# Fitting a Helical Binder to a Zinc Ribbon Protein

How can a small protein hold a surface where positively charged lysines lie among aromatic rings? That is the problem posed by this TFIIB-type zinc ribbon-containing protein from a Candidatus Lokiarchaeota archaeon. All structures and changes in binding here are computed, not measured.

Target: MSSEKYKKELLCPECGSIGAIYVLKVIKDKTILKQRCPDHGSRKYKLPLNVLKDLYPEIIDAIYRCYYCGDKINPNHIKQSDPWTLVKGDCEIHGKKLPYQKIWASVYSDLKDIEIHPKDEEENHKESLEMVNCPNCGTEFKKKPDQDYCEFCLKKVK

Starting 75-residue binder: DMLMMLESDVIDNPGDKDVIERFVDYMLEYMKRNGVTIFKKSKEEIIKMLSDEESGIRYAAMLSDSVDDAIDENQ

Computed backbone of the complex, before any changes:
């Protein structure tokens, strides 16, 4: 319910178009977004951090757009520059003249996880994780199914 | 926006003094035109910060975003 009213924030208030998000940053419990309408210019808005996950498909769609025209792009230049992931793609019309989009690195990592696993994550998490003690250091940790090493002492465990 | 394009040139050409100077010159003039001041550093000090190949990209991205925020608050 509450996330539906925030979906309108991604649309240009003048024409309803979806433009490129060129800045996305996290401050405390809020996300600040800067988005450009090709016809009506840039605007800044805020989303609560706890709503952001419900809007990841819409946010992904808006990040993968040309800054100048809003056409869909695929990013092909990604640089990490703490706290940012700097993202750049090619536009069919504007070529390689796009500015870097600045996305908060933790948010971009979450977006990549959704892109890889677009279906219900609950099915991917049916297997329960067991708490185990490392036989080398005694540290209790949550063992993943594929994990061969203790996270703390880095020695092999079965 | 010319500031974002010049920023992106710095990101693509780290340590390039001509590229860095163009970004700084435009940024400082853009700030002046819009009546904002968010740095106490001289032009030369800012160029030195941006000239470091490891941290210069981070500073360019931070400066550009900070200027944009300051202008928005001033309007």

Each step alters the template, meaning the best design so far. Replaced residues always belong to the binder, and the partners they touch belong to the target.

## Across helices 1 and 4

Problem: Step 1 changes glutamate 7 to methionine, isoleucine 57 to arginine, arginine 58 to lysine and aspartate 69 to asparagine. Glu7 pairs with target Lys102, Ile57 grazes Ser81 and Leu86, Arg58 contacts Ser81 and Asp82, and Asp69 bridges Lys25, Lys34 and Lys44. Could this weaken the interaction?

Solution: Yes, predicted binding weakens, so the template stays. Both neutralized acids lose their salt bridges, and binder Arg57 approaches target Lys79. Lost attraction and added repulsion may both contribute.

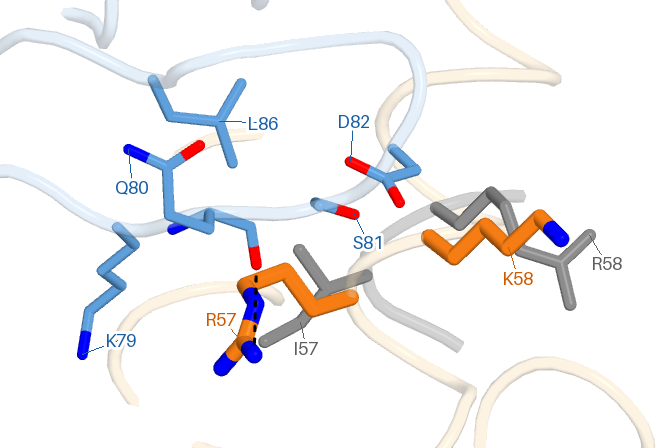
Arginine 58 to lysine and isoleucine 57 to arginine near target Lys79, Ser81 and Asp82, with old side chains gray, new ones orange and target residues blue. The close-ups each come from a single predicted structure, whose polar contacts are dashed; the discussion ignores those that don't recur across predictions.

Problem: Step 2 changes aspartate 1, which grazes target Tyr67, to asparagine. Keep or toss?

Solution: Keep; predicted binding improves, making this the template. Asn1 brushes target Tyr67 and Tyr68, contacts too faint to explain the gain.

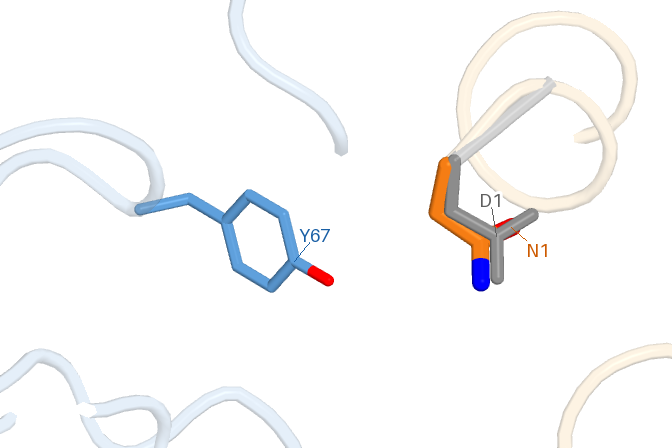
Aspartate 1 to asparagine by target Tyr67, with the old binder overlaid on the new pose.

Problem: Step 3 changes isoleucine 11 to tryptophan and serine 64 to lysine. Ile11 rests against target Leu86 and Tyr100, its backbone hydrogen-bonding to Lys79; Ser64 skims Lys102. Should we expect improvement?

Solution: No, expect a steep decline. Trp11 reaches target Lys102, but the backbone bond disappears, as do salt bridges from binder Asp12, Asp65 and Asp68. Extra bulk or positive charge could be responsible.

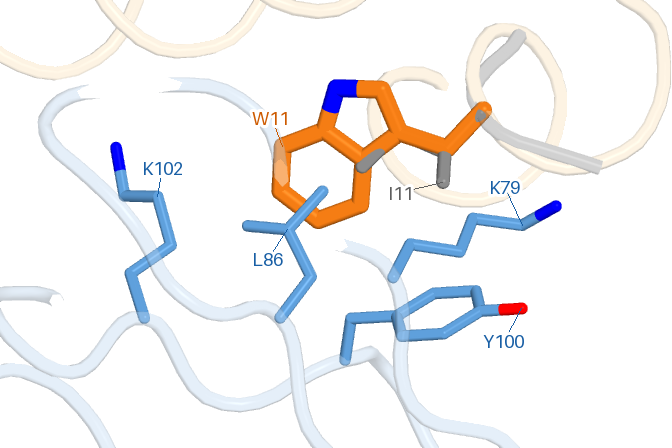
Isoleucine 11 to tryptophan among target Lys79, Leu86, Tyr100 and Lys102.

Problem: Step 4 changes aspartate 65, which bridges target Lys25 and Lys34, to lysine. Could this weaken the interaction?

Solution: Yes, the predicted loss is large. The binder shifts, and Lys65 lies against target Pro83, Trp84 and Trp104. Reversing the charge probably turns attraction to the two lysines into repulsion.

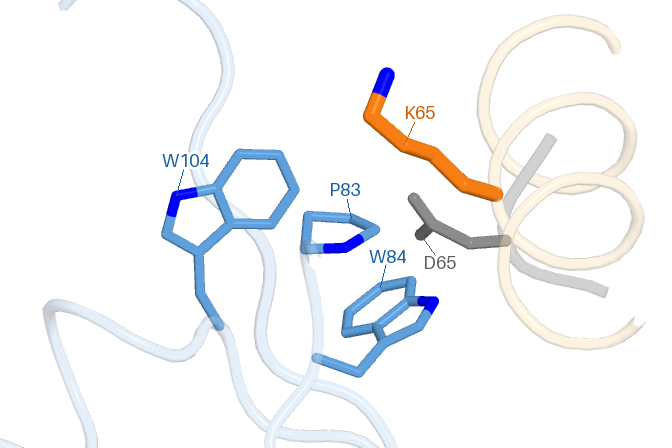
Aspartate 65 to lysine near target Pro83, Trp84 and Trp104, with the old binder overlaid on the new pose.

Problem: Step 5 changes methionine 62 to asparagine and aspartate 72 to glutamate. Met62 leans on target Phe152, while Asp72 hardly reaches Lys44. Keep or toss?

Solution: Keep; modelled binding improves, and the template takes both replacements. Asn62 hydrogen-bonds to target Trp84 and touches Glu151 and Phe152, while the longer Glu72 forms a salt bridge with Lys44. Either could explain the gain.

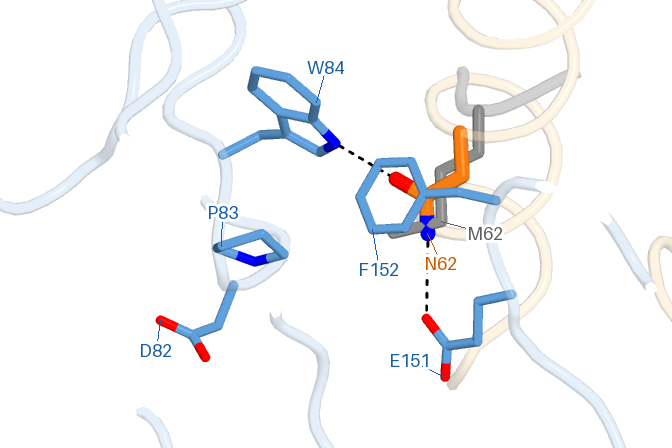
Methionine 62 to asparagine near target Trp84, Glu151 and Phe152.

Problem: Step 6 changes aspartate 12 to glutamate. Asp12 bridges target Lys79 and Lys88 and hydrogen-bonds to Tyr100. Should the binder improve?

Solution: No, expect no meaningful change; the template stays. Glu12 loses the bridge to target Lys79 but holds Lys88 and Tyr100, suggesting room for a longer acid.

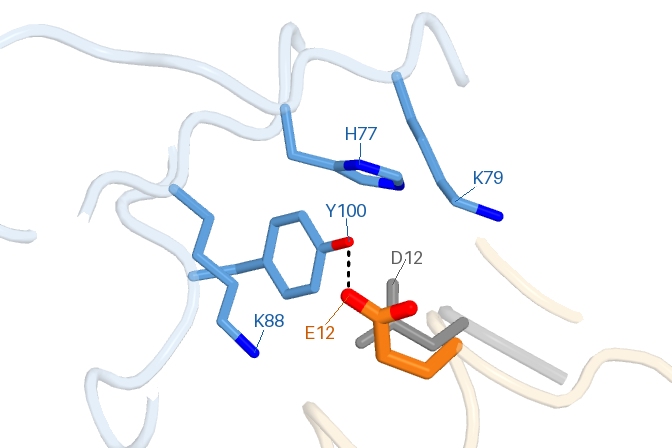
Aspartate 12 to glutamate among target Lys79, Lys88 and Tyr100.

## Helix 4 and the outer contacts

Problem: Step 7 changes leucine 63, which nestles against target Leu154, to glutamine. Could this weaken the interaction?

Solution: Unlikely; predicted binding stays similar, and Leu63 remains. Gln63 finds no lasting partner, so this hydrophobic contact seems dispensable.

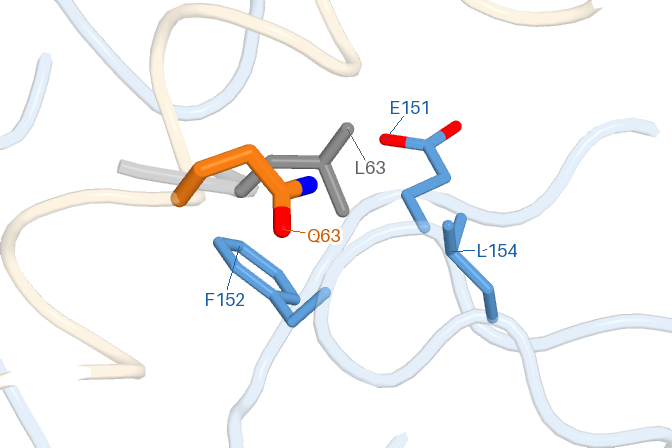
Leucine 63 to glutamine near target Phe152 and Leu154.

Problem: Step 8 changes arginine 58 to tryptophan, asparagine 62 to lysine, aspartate 65 to glutamate and aspartate 68 to glutamate. The original residues bond, respectively, to target Ser81 and Glu151, to Trp84, to Lys25 and Lys34, and to Lys34. Keep or toss?

Solution: Toss; predicted binding worsens greatly. Glu65 keeps its bridges and adds target Lys102, but Trp58 loses Glu151, Lys62 loses Trp84, and Glu68 only grazes Lys34. These losses may outweigh the new contacts, though no single replacement can be blamed.

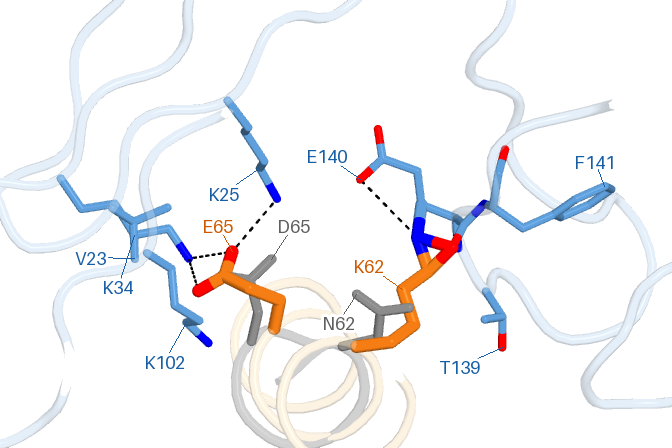
Aspartate 65 to glutamate and asparagine 62 to lysine, with target Lys25, Lys34, Lys102 and Glu140.

## Helix 1 and the N-terminus

Problem: Step 9 changes methionine 4 to tryptophan, methionine 5 to valine, serine 8 to tryptophan and aspartate 12 to tryptophan. Met4 covers target Tyr22, Tyr67 and Pro99; Met5 lies along Lys97 to Pro99; Ser8 and Asp12 hydrogen-bond to Tyr100, and Asp12 also bridges Lys79 and Lys88. Should we expect improvement?

Solution: No, expect a sharp decline, with no reliable placement of the binder. Three large rings plausibly crowd this face while removing its polar bonds.

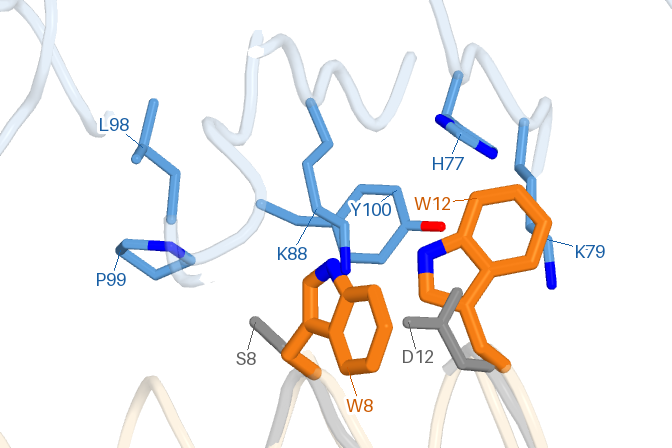
Aspartate 12 to tryptophan and serine 8 to tryptophan near target Lys88, Pro99 and Tyr100, overlaid on the earlier pose.

Problem: Step 10 changes asparagine 1, lightly touching target Tyr67, to arginine. Could this weaken the interaction?

Solution: Unlikely; modelled binding stays similar, and Asn1 remains. Arg1 likewise just brushes the ring. Since asparagine and arginine fare alike, shedding the original negative charge may be what helps here.

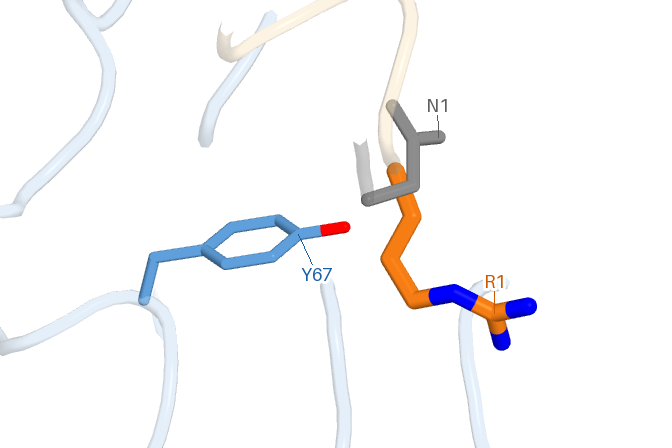
Asparagine 1 to arginine beside target Tyr67.

## Around target Lys34 and Tyr100

Problem: Step 11 changes isoleucine 38 to valine, tyrosine 59 to aspartate, serine 66 to methionine and glutamate 72 to leucine. Ile38 skims target Cys153 and Lys155, Tyr59 has no regular partner, Ser66 hydrogen-bonds to the Phe152 backbone, and Glu72 bridges Lys44. Keep or toss?

Solution: Keep; predicted binding improves, and all four enter the template. Only Leu72 makes steady contact, against target Lys34 and Ser42, while binder Asp68 gains a hydrogen bond to target Tyr22. Leucine may suit the lysine's hydrocarbon stem, but its contribution is not isolated.

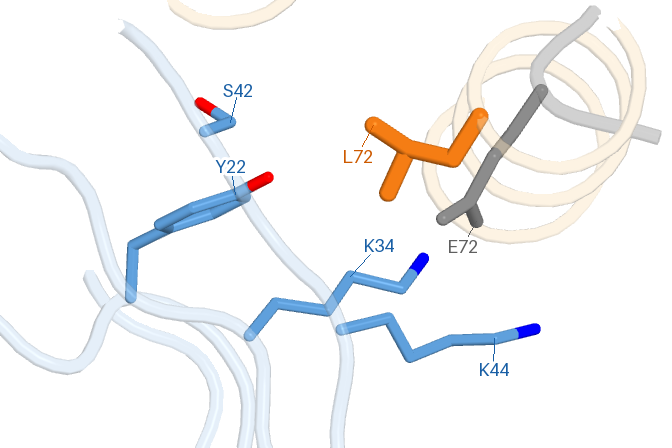
Glutamate 72 to leucine among target Lys34, Ser42 and Lys44.

Problem: Step 12 changes aspartate 68, bonded to target Tyr22 and Lys34, to glutamate. Should the binder improve?

Solution: No, expect a large decline, with the binder's position left uncertain. The charge is unchanged, so the extra carbon probably spoils the fit to those partners.

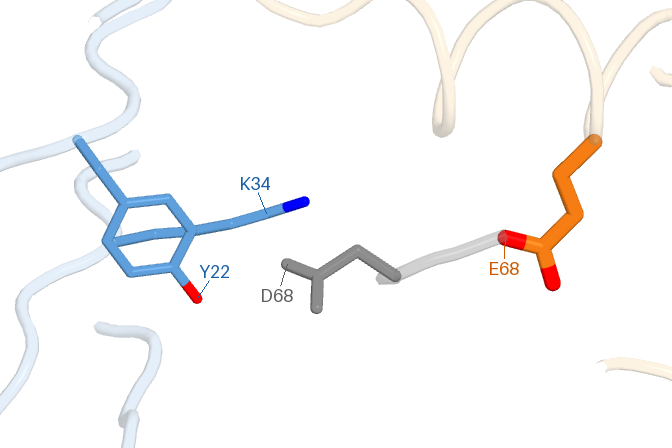
Aspartate 68 to glutamate near target Tyr22 and Lys34, overlaid on the earlier pose.

Problem: Step 13 changes aspartate 12 to glutamate on the current template, where Asp12 still engages target Lys79, Lys88 and Tyr100. Could this weaken the interaction?

Solution: Unlikely; predicted binding stays similar, and Asp12 remains. Glu12 loses both salt bridges yet keeps its hold on target Tyr100, which may be the more important partner.

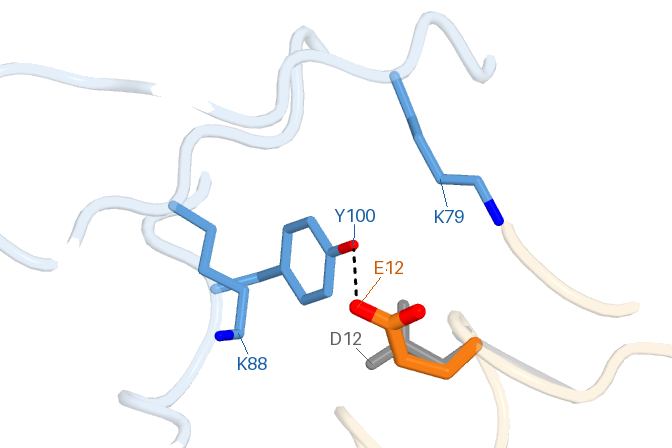
Aspartate 12 to glutamate near target Lys79, Lys88 and Tyr100, with the old binder overlaid on the new pose.

Problem: Step 14 changes aspartate 68, the partner of target Tyr22 and Lys34, to phenylalanine. Keep or toss?

Solution: Toss; predicted binding falls steeply, and no trustworthy pose emerges. Phenylalanine can make neither polar bond. Together with the glutamate result, this suggests the site needs a short acid.

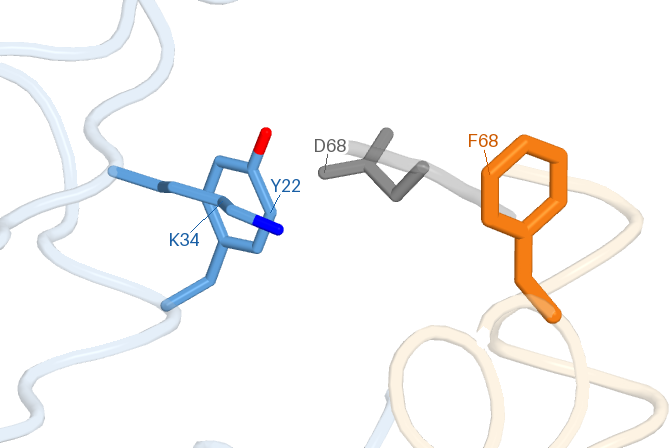
Aspartate 68 to phenylalanine near target Tyr22 and Lys34, overlaid on the earlier pose.

## Around target Lys102 and Tyr22

Problem: Step 15 changes glutamate 7 to glutamine, asparagine 62 to aspartate, aspartate 68 to glutamate and leucine 72 to arginine. The originals contact, respectively, target Lys102, Trp84, Tyr22 and Lys34, and Lys34 and Ser42. Should we expect improvement?

Solution: No, expect a severe decline, without a dependable pose. Glu68 alone does comparable damage, so the others cannot be judged, although Arg72 could repel nearby target lysines.

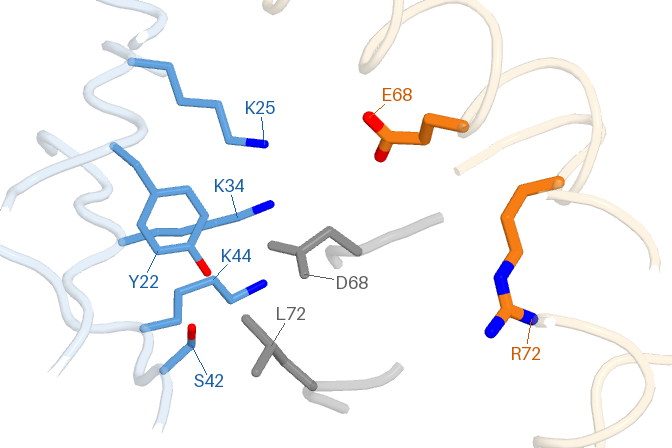
Leucine 72 to arginine and aspartate 68 to glutamate near target Tyr22, Lys34 and Lys44, overlaid on the earlier pose.

Problem: Step 16 changes methionine 4 to phenylalanine, glutamate 7 to methionine, aspartate 18 to glutamate and methionine 66 to alanine. Met4 covers target Tyr22, Tyr67 and Pro99, Glu7 pairs with Lys102, and the other two lack steady partners. Could this weaken the interaction?

Solution: Unlikely; computed binding stays similar, leaving the template unchanged. Phe4 covers the same patch, and Met7 lies against target Lys102 without a salt bridge. Nonpolar contact appears adequate at both positions.

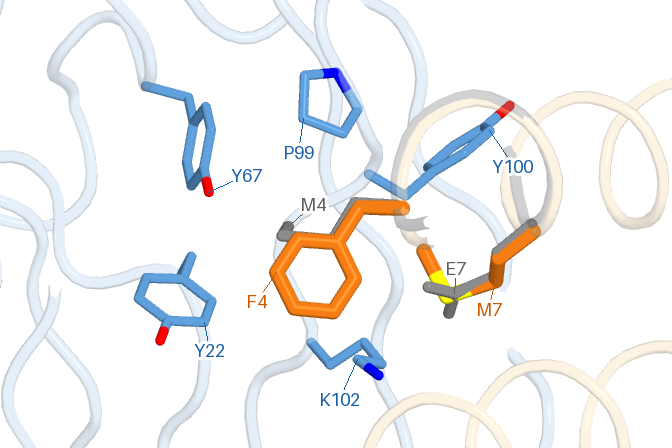
Methionine 4 to phenylalanine and glutamate 7 to methionine, with target Tyr22, Tyr67, Pro99 and Lys102.

Problem: Step 17 changes methionine 4 to arginine, glutamate 7 to leucine, arginine 58 to lysine and aspartate 65 to phenylalanine. Met4 and Glu7 sit as before, Arg58 contacts target Ser81 to Pro83, and Asp65 bridges Lys25 and Lys34. Keep or toss?

Solution: Toss; predicted binding is far worse, and the binder cannot be placed with confidence. Losing Asp65 is a plausible cause, as is putting a charge on the hydrophobic patch.

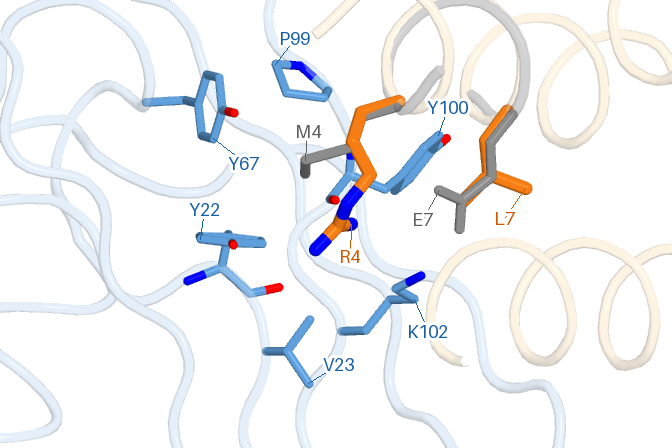
Methionine 4 to arginine and glutamate 7 to leucine near target Tyr22, Tyr67 and Lys102, overlaid on the earlier pose.

## What the target wants

The best design combines steps 2, 5 and 11, carrying Asn1, Val38, Asp59, Asn62, Met66 and Leu72. Its interface is modelled with confidence, and it is predicted to bind far better than the starting design.

Final binder: NMLMMLESDVIDNPGDKDVIERFVDYMLEYMKRNGVTVFKKSKEEIIKMLSDEESGIRDAANLSDMVDDAILENQ

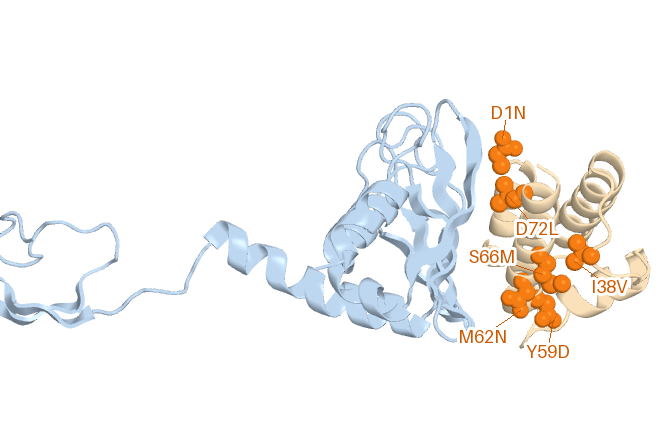
The final complex, with the target pale blue, the binder pale orange and side chains differing from the start as orange spheres.

On helix 4, the predictions favor acids at binder positions 65, 68 and 69, facing target Lys25, Lys34 and Lys44, with aspartate specifically at 68. Binder Asn62 beside target Trp84 and binder Leu72 against target Lys34 also feature, though both arrive in groups of replacements.

On helix 1, they favor a hydrophobic side chain at position 4 over target Tyr22, Tyr67 and Pro99. Around target Tyr100, they support retaining the binder's small Ser8, aliphatic Ile11 and either acid at 12. Position 1 does better without an acid.

The changes they disfavor are positive charge facing the target's lysines, a longer or aromatic residue at 68, and tryptophans crowded along helix 1.